The target is an integrase SAM-like N-terminal domain-containing protein from Balneolaceae.

Target sequence: MNRTLILSKLRVELRRKQSDYLTEKLILNWVTQFLDELSISHSSQIRSWQKEYFMSKLNNGNLYSRDELLQARSSLLFLFDKVLGKGIGIELNPARDEYEAAPGVFRVTG

Starting nanobody, numbered sequentially along its chain: DVQLQASGGGSVQAGGSLRLSCVASQNIQIMFTMGWYRQVPGSQRERVALIETGSITYAGSVEGRFTISRDNAKNSIYLQMNNLKPEDSAVYYCRASLFGVYWGQGTQVTVSS

Co-folded model of the target and the binder:
């Protein structure tokens, strides 16, 4: 998928979850920043290490609250799980249900 | 799915106070939005108070009288309602957004003059 198709599929998957406008806007903004920072133009370029690099860069900048960092990571996990599928990221080996059914558990690494 | 359970409604005289609680089934810190809405019969639900990433907003009619807060350890948000007026009478709903939107059951607030 090229960049336009990645973002279009992201919107479709969020609409399937009945996301509201504000939440959709926030998630699209985080994913767009990820794609831009890593110079990603096609889904074949996306690897799990880029997510960790992006999160580390956000954290080291001291520009974002802990809530914002958690939301950025949640947005990237949604991209990897729902848009790109679990066959593209090595840390996405659990089933999709573990991300949605887990009691809000995801790790924010520093 | 996120389940939300609201409580703390009741009857109170004008000028009184109530505190609403909403407990979430998941870690509330990951929610993109959490807040309170209210509805009177025959009207649409209106936003009362909302916690968004980095900010809190209130409806103008409740600003200065109502305070939304959150307790991450208890997976809860609260609405402290002070100086209640008859026009605050409504069913109050808590709402959260993770990737989808989730609603709690309503809790009735009745303010008598």
């Amino acid at each position: 998928m090229n960049r336009t198709l990645i973002l279009s599929k992201l919107r479709v998957e969020l609409r399937r979850k009945q996301s509201d406008y504000l939440t959709e806007k926030l998630i699209l903004n985080w994913v767009t920043q990820f794609l831009d920072e890593l110079s990603i133009s096609h889904s074949s370029q996306i690897r799990s290490w880029q997510k960790e690099y992006f999160m580390s860069k956000l954290n080291n900048g001291n520009l974002y609250s802990r809530d914002e960092l958690l939301q950025a990571r949640s947005s990237l996990l949604f991209l990897f799980d729902k848009v790109l599928g679990k066959g593209i990221g090595i840390e996405l080996n659990p089933a999709r249900d573990e991300y949605e059914a887990a009691p809000g558990v995801f790790r924010v690494t520093g | 799915d996120v389940q939300l359970q609201a409580s703390g409604g009741g009857s109170v005289q004008a000028g009184g106070s109530l505190r609403l609680s909403c407990v979430a089934s998941q870690n509330i810190q990951i929610m993109f939005t959490m807040g309170w809405y209210r509805q009177v019969p025959g009207s649409q639900r209106e936003r009362v108070a909302l916690i968004e990433t980095g900010s809190i907003t209130y409806a103008g009619s409740v600003e200065g009288r109502f305070t939304i807060s959150r307790d991450n350890a208890k997976n809860s948000i609260y609405l402290q309602m002070n100086n209640l007026k008859p026009e605050d009478s409504a069913v109050y709903y808590c709402r959260a957004s993770l990737f989808g939107v989730y609603w709690g059951q309503g809790t009735q607030v009745t303010v008598s003059s």

All effects on binding are estimated from computed structures, and none has been tested by experiment.

The first step makes the mutation E52->I in the binder's CDR2, and the variant scores above the starting design. Both side chains lie against L22 of the target. Isoleucine probably suits this leucine because it offers a compact, branched hydrocarbon surface where glutamate brings a charge. The variant becomes the parent, the design on which further mutations are made.

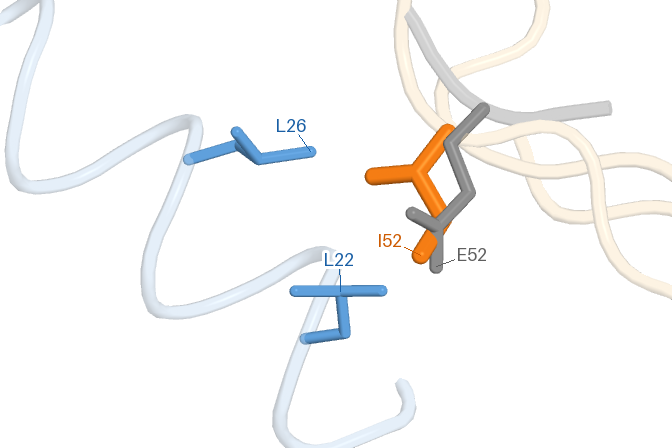
E52->I beside target L22 and L26, with the old side chain in gray, the new one in orange and target residues in blue. Throughout, dashed lines are the polar contacts of just the one model drawn; the text goes by what most predictions agree on, which may be fewer bonds.

F99->G, in CDR3, is predicted to be strongly deleterious. The parent's phenylalanine nestles among target K17, I27, S74 and F78 and makes a backbone hydrogen bond with S19. The glycine variant cannot be placed reliably on the target, which suggests that the ring anchors the loop. F99 stays.

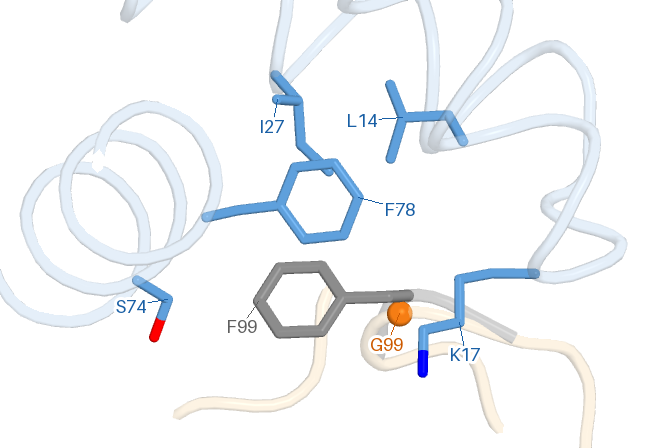
F99->G laid onto the parent's pose, with target L14, K17, I27, S74 and F78.

With T53->G in CDR2, the design scores below the parent. Threonine rests against target E68 and Q71 and hydrogen-bonds to Q71, whereas glycine only grazes these residues and L26. Losing both the bond and the close fit is the likely cost, and the mutation is dropped.

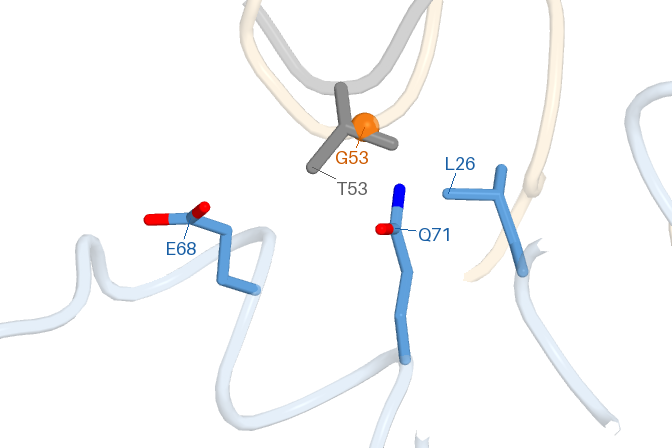
T53->G with target L26, E68 and Q71.

At the same position, T53->L is far inferior by the score. Leucine reaches target L26 and still meets Q71, but gives up the E68 contact and the hydrogen bond. Extra nonpolar surface apparently cannot replace a small hydroxyl-bearing residue beside these polar partners, so threonine remains.

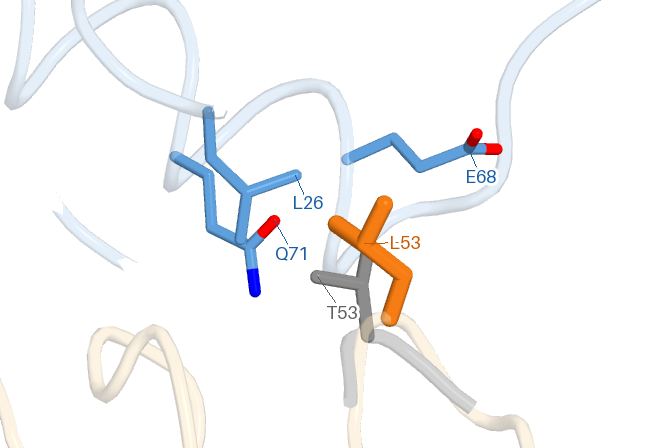
T53->L with target L26, E68 and Q71.

The next step, Q29->D in CDR1, makes the nanobody much less likely to bind, by the model. Glutamine hydrogen-bonds to target D67, while the variant has no dependable binding pose. Aspartate is shorter, lacks the amide donor and would put a negative charge near another, any of which could explain the result. Q29 is kept.

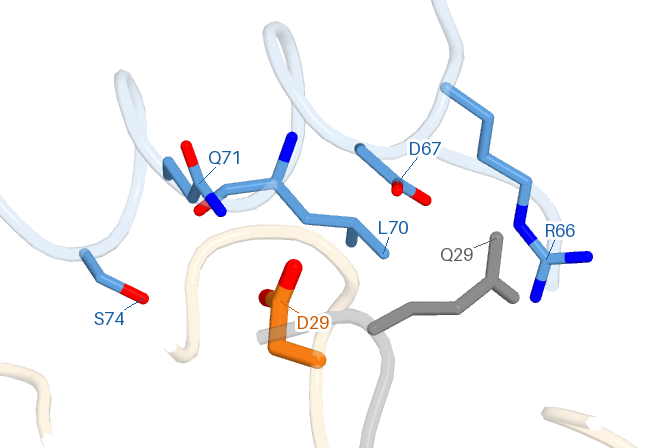
Q29->D laid onto the parent's pose, with target R66, D67, L70, Q71 and S74.

V101->L, in CDR3, is predicted to be harmful and is set aside. Leucine lies against target D20 just as valine does, so the contacts do not explain the difference.

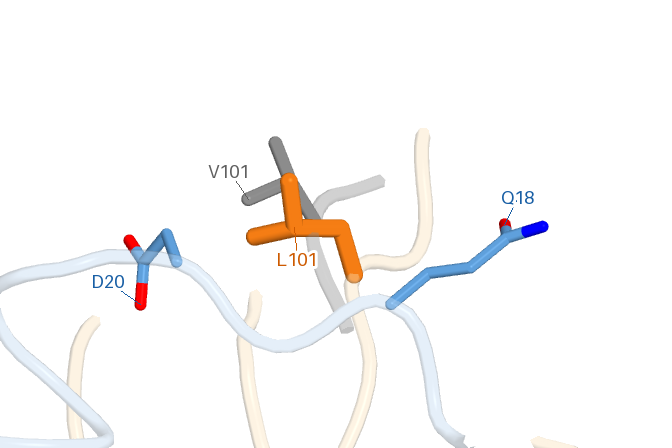
V101->L with target Q18 and D20.

The neighboring mutation G100->Y scores far below the parent. Glycine only skims target K17, Q18 and S19. Tyrosine settles against K17, and the binder's F99 loses its own contact with that lysine. A bulky ring may be poorly suited to this polar stretch of the target, and it is not retained.

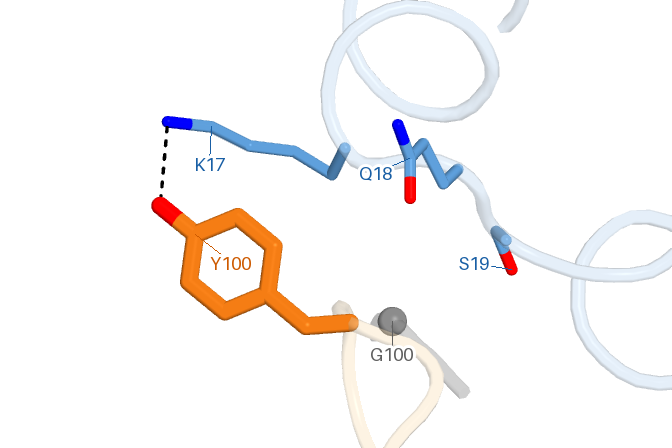
G100->Y with target K17, Q18 and S19.

For F99->M, the prediction is strongly deleterious. Methionine preserves the backbone hydrogen bond with target S19 and the contacts with I27, S74 and F78, but not that with K17. Elsewhere, binder F32 parts from target S74, and binder T53 no longer fits closely against target E68 and Q71. A flexible chain seems unable to seat the wider interface as the rigid ring does, and the parent stands.

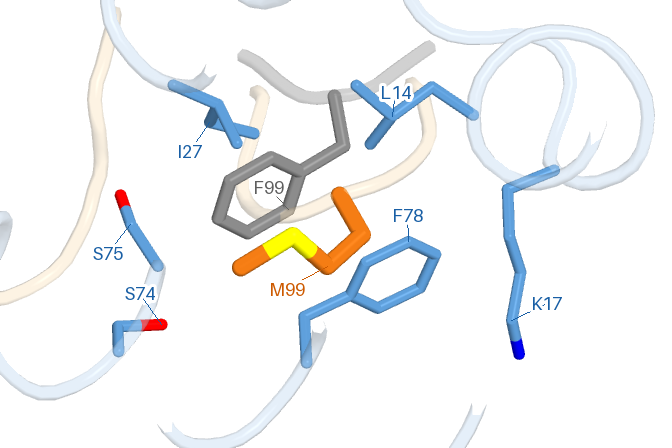
F99->M with target L14, K17, I27, S74, S75 and F78.

S97->K, also in CDR3, leaves the design much less likely to bind, by the model. Serine hydrogen-bonds to target T23, and with lysine no trustworthy pose emerges. The long, charged side chain probably cannot fit where a small hydroxyl meets the target helix, so serine stays.

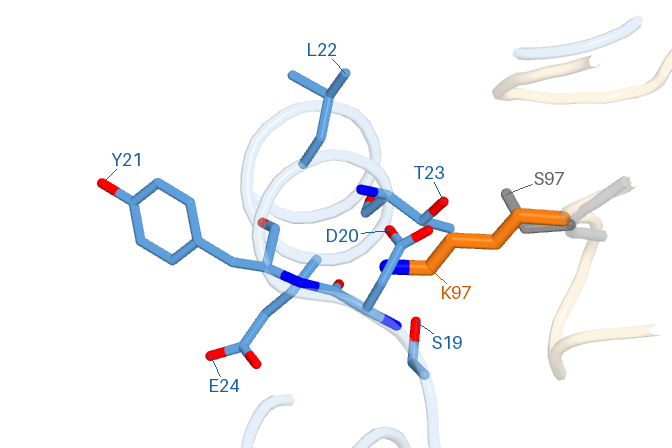
S97->K laid onto the parent's pose, with target S19 through E24.

The step G100->L is far inferior to the parent by the score and is discarded. In place of glycine's light contact with target K17, Q18 and S19, the model finds no convincing arrangement of the complex. Together with the tyrosine result, this suggests that large hydrophobic groups are unwelcome here.

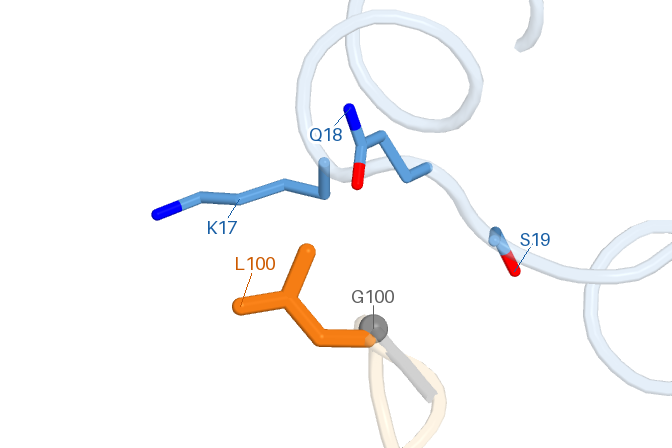
G100->L laid onto the parent's pose, with target K17, Q18 and S19.

In CDR1, F32->P is predicted to be very harmful. Phenylalanine spans target T23, L26, I27, Q71 and S74, of which proline reaches only T23 and L26. Binder Q29 gains a backbone hydrogen bond with target Q71, while binder F99 loses target K17. Proline presumably fails to bridge the two helical segments and may also distort the loop. The parent is unchanged.

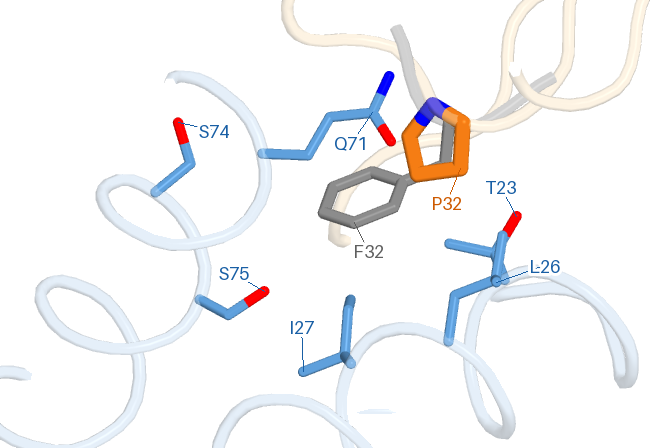
F32->P with target T23, L26, I27, Q71, S74 and S75.

Back in CDR2, I52->M scores far below the parent, so isoleucine is kept. Methionine contacts target L22, as isoleucine and glutamate do, and the contacts alone leave the outcome unexplained. Hydrophobicity appears insufficient, and isoleucine's branched, less flexible shape may be what matters.

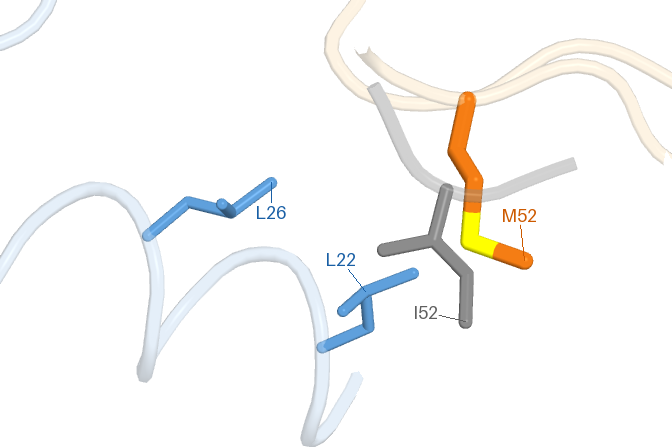
I52->M with target L22 and L26.

V101->A is inferior by the score. Alanine loses valine's contact with target D20 and only brushes K17 and Q18, while binder F99 separates from target K17. Since leucine also scores lower, valine may be about the size that best supports this part of CDR3, and it remains.

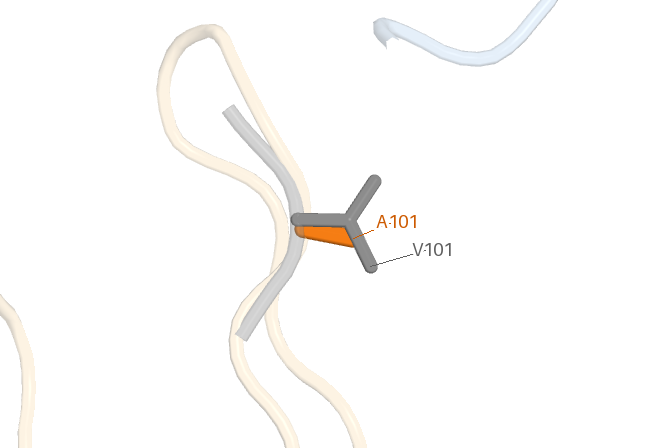
V101->A, with the parent laid onto the variant's pose.

The mutation I30->V, in CDR1, is predicted to be neutral. Either branched side chain rests on target L70, so isoleucine's extra carbon seems to contribute little. With no gain, the parent keeps I30.

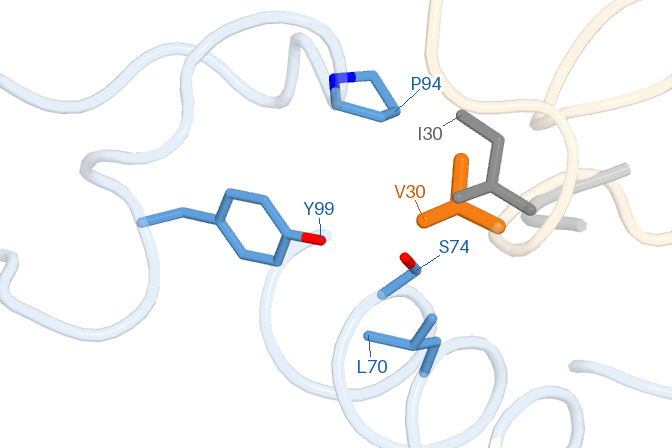
I30->V with target L70, S74, P94 and Y99.

T53->P makes binding less likely, by the model, and is not carried forward. Proline leans on target L26, giving up threonine's contacts with E68 and Q71. Glycine, leucine and proline all lack the hydrogen bond to Q71 and all score lower, which points to the hydroxyl as important.

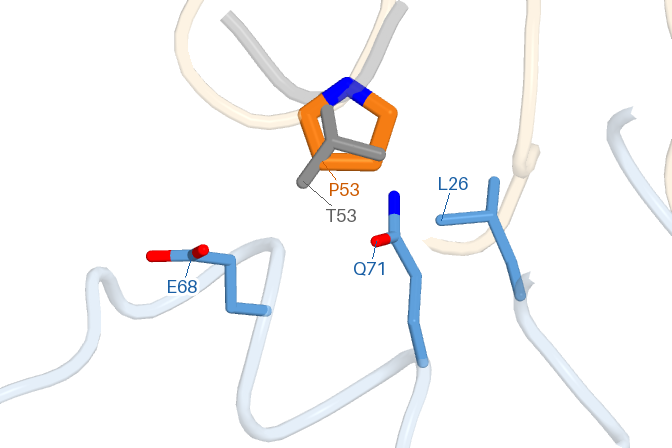
T53->P with target L26, E68 and Q71.

With G100->Q, the design scores about level with the parent, which retains glycine. Glutamine lies against target K17, which glycine scarcely reaches, and binder F99 loses its contact there. Tyrosine causes the same exchange, so that exchange alone cannot account for tyrosine's penalty. The position seems to accept a flexible polar side chain more readily than a bulky hydrophobic one.

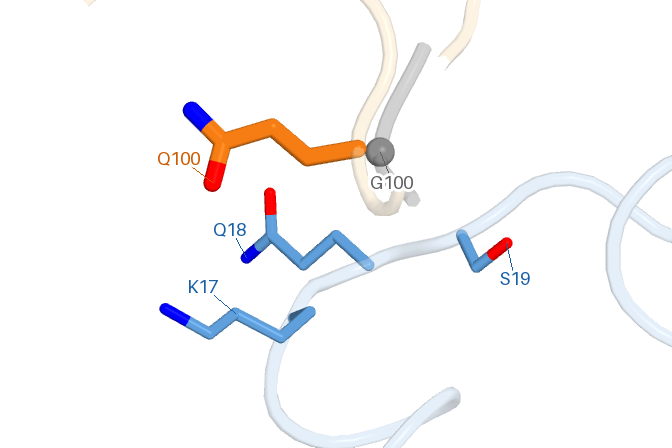
G100->Q with target K17, Q18 and S19.

F32->Y is predicted to be beneficial. The ring still sits against target T23, L26, I27 and Q71, though no longer S74. Tyrosine also forms hydrogen bonds to the backbone of target Q71 and S75 and to the side chain of S75. The gain plausibly comes from keeping the aromatic bridge while placing a hydroxyl where polar partners can satisfy it. This variant becomes the parent.

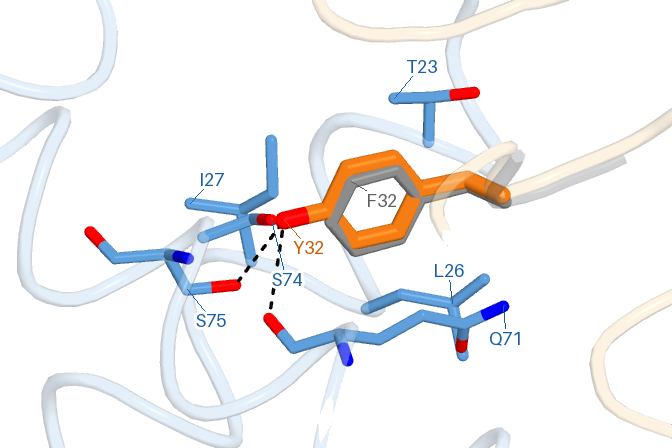
F32->Y with target T23, L26, I27, Q71, S74 and S75.

R95->N, in CDR3, scores below this new parent. Arginine forms a salt bridge with target D20, whereas asparagine has no lasting contact with the target. The shorter, neutral side chain presumably lacks both the reach and the charge, and R95 is retained.

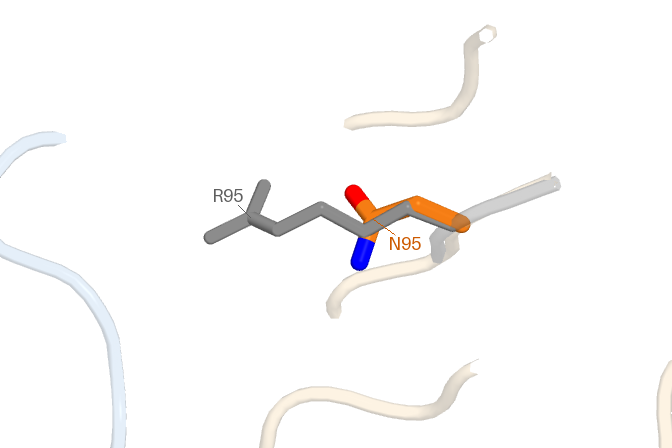
R95->N, with the parent laid onto the variant's pose.

The best design overall carries E52->I and F32->Y. It scores far above the starting nanobody, and its interface is predicted with moderate confidence.

Final sequence: DVQLQASGGGSVQAGGSLRLSCVASQNIQIMYTMGWYRQVPGSQRERVALIITGSITYAGSVEGRFTISRDNAKNSIYLQMNNLKPEDSAVYYCRASLFGVYWGQGTQVTVSS

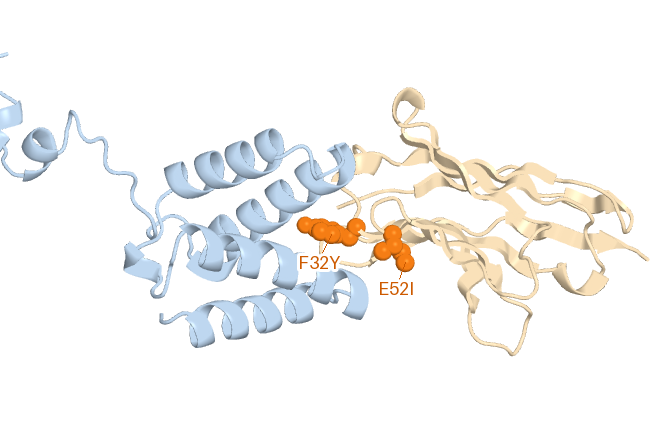
The final complex, with the target in pale blue, the binder in pale orange and the side chains from E52->I and F32->Y as orange spheres.

Against this target, the predictions favor a binder built around two aromatic residues. Phenylalanine at 99 fits among target K17, I27, S74 and F78, and tyrosine at 32 covers target T23, L26 and I27 while hydrogen-bonding to Q71 and S75. At binder position 52, branched isoleucine is the preferred partner for target L22. Around these, the model favors matched polar pairs: binder Q29 with target D67, T53 with Q71, S97 with T23 and R95 with D20. Valine is preferred at 101, while position 30 accepts isoleucine or valine and position 100 glycine or glutamine. Binder M31, T33 and R70 also contact target Q71, L22 and D67, respectively, but no mutation tests their importance.

The predictions disfavor removing either aromatic ring, substituting flexible methionine at 52 or 99, and giving up the polar pairs. They also weigh against aspartate facing target D67, a long charged side chain at binder position 97, and hydrophobic bulk at 100.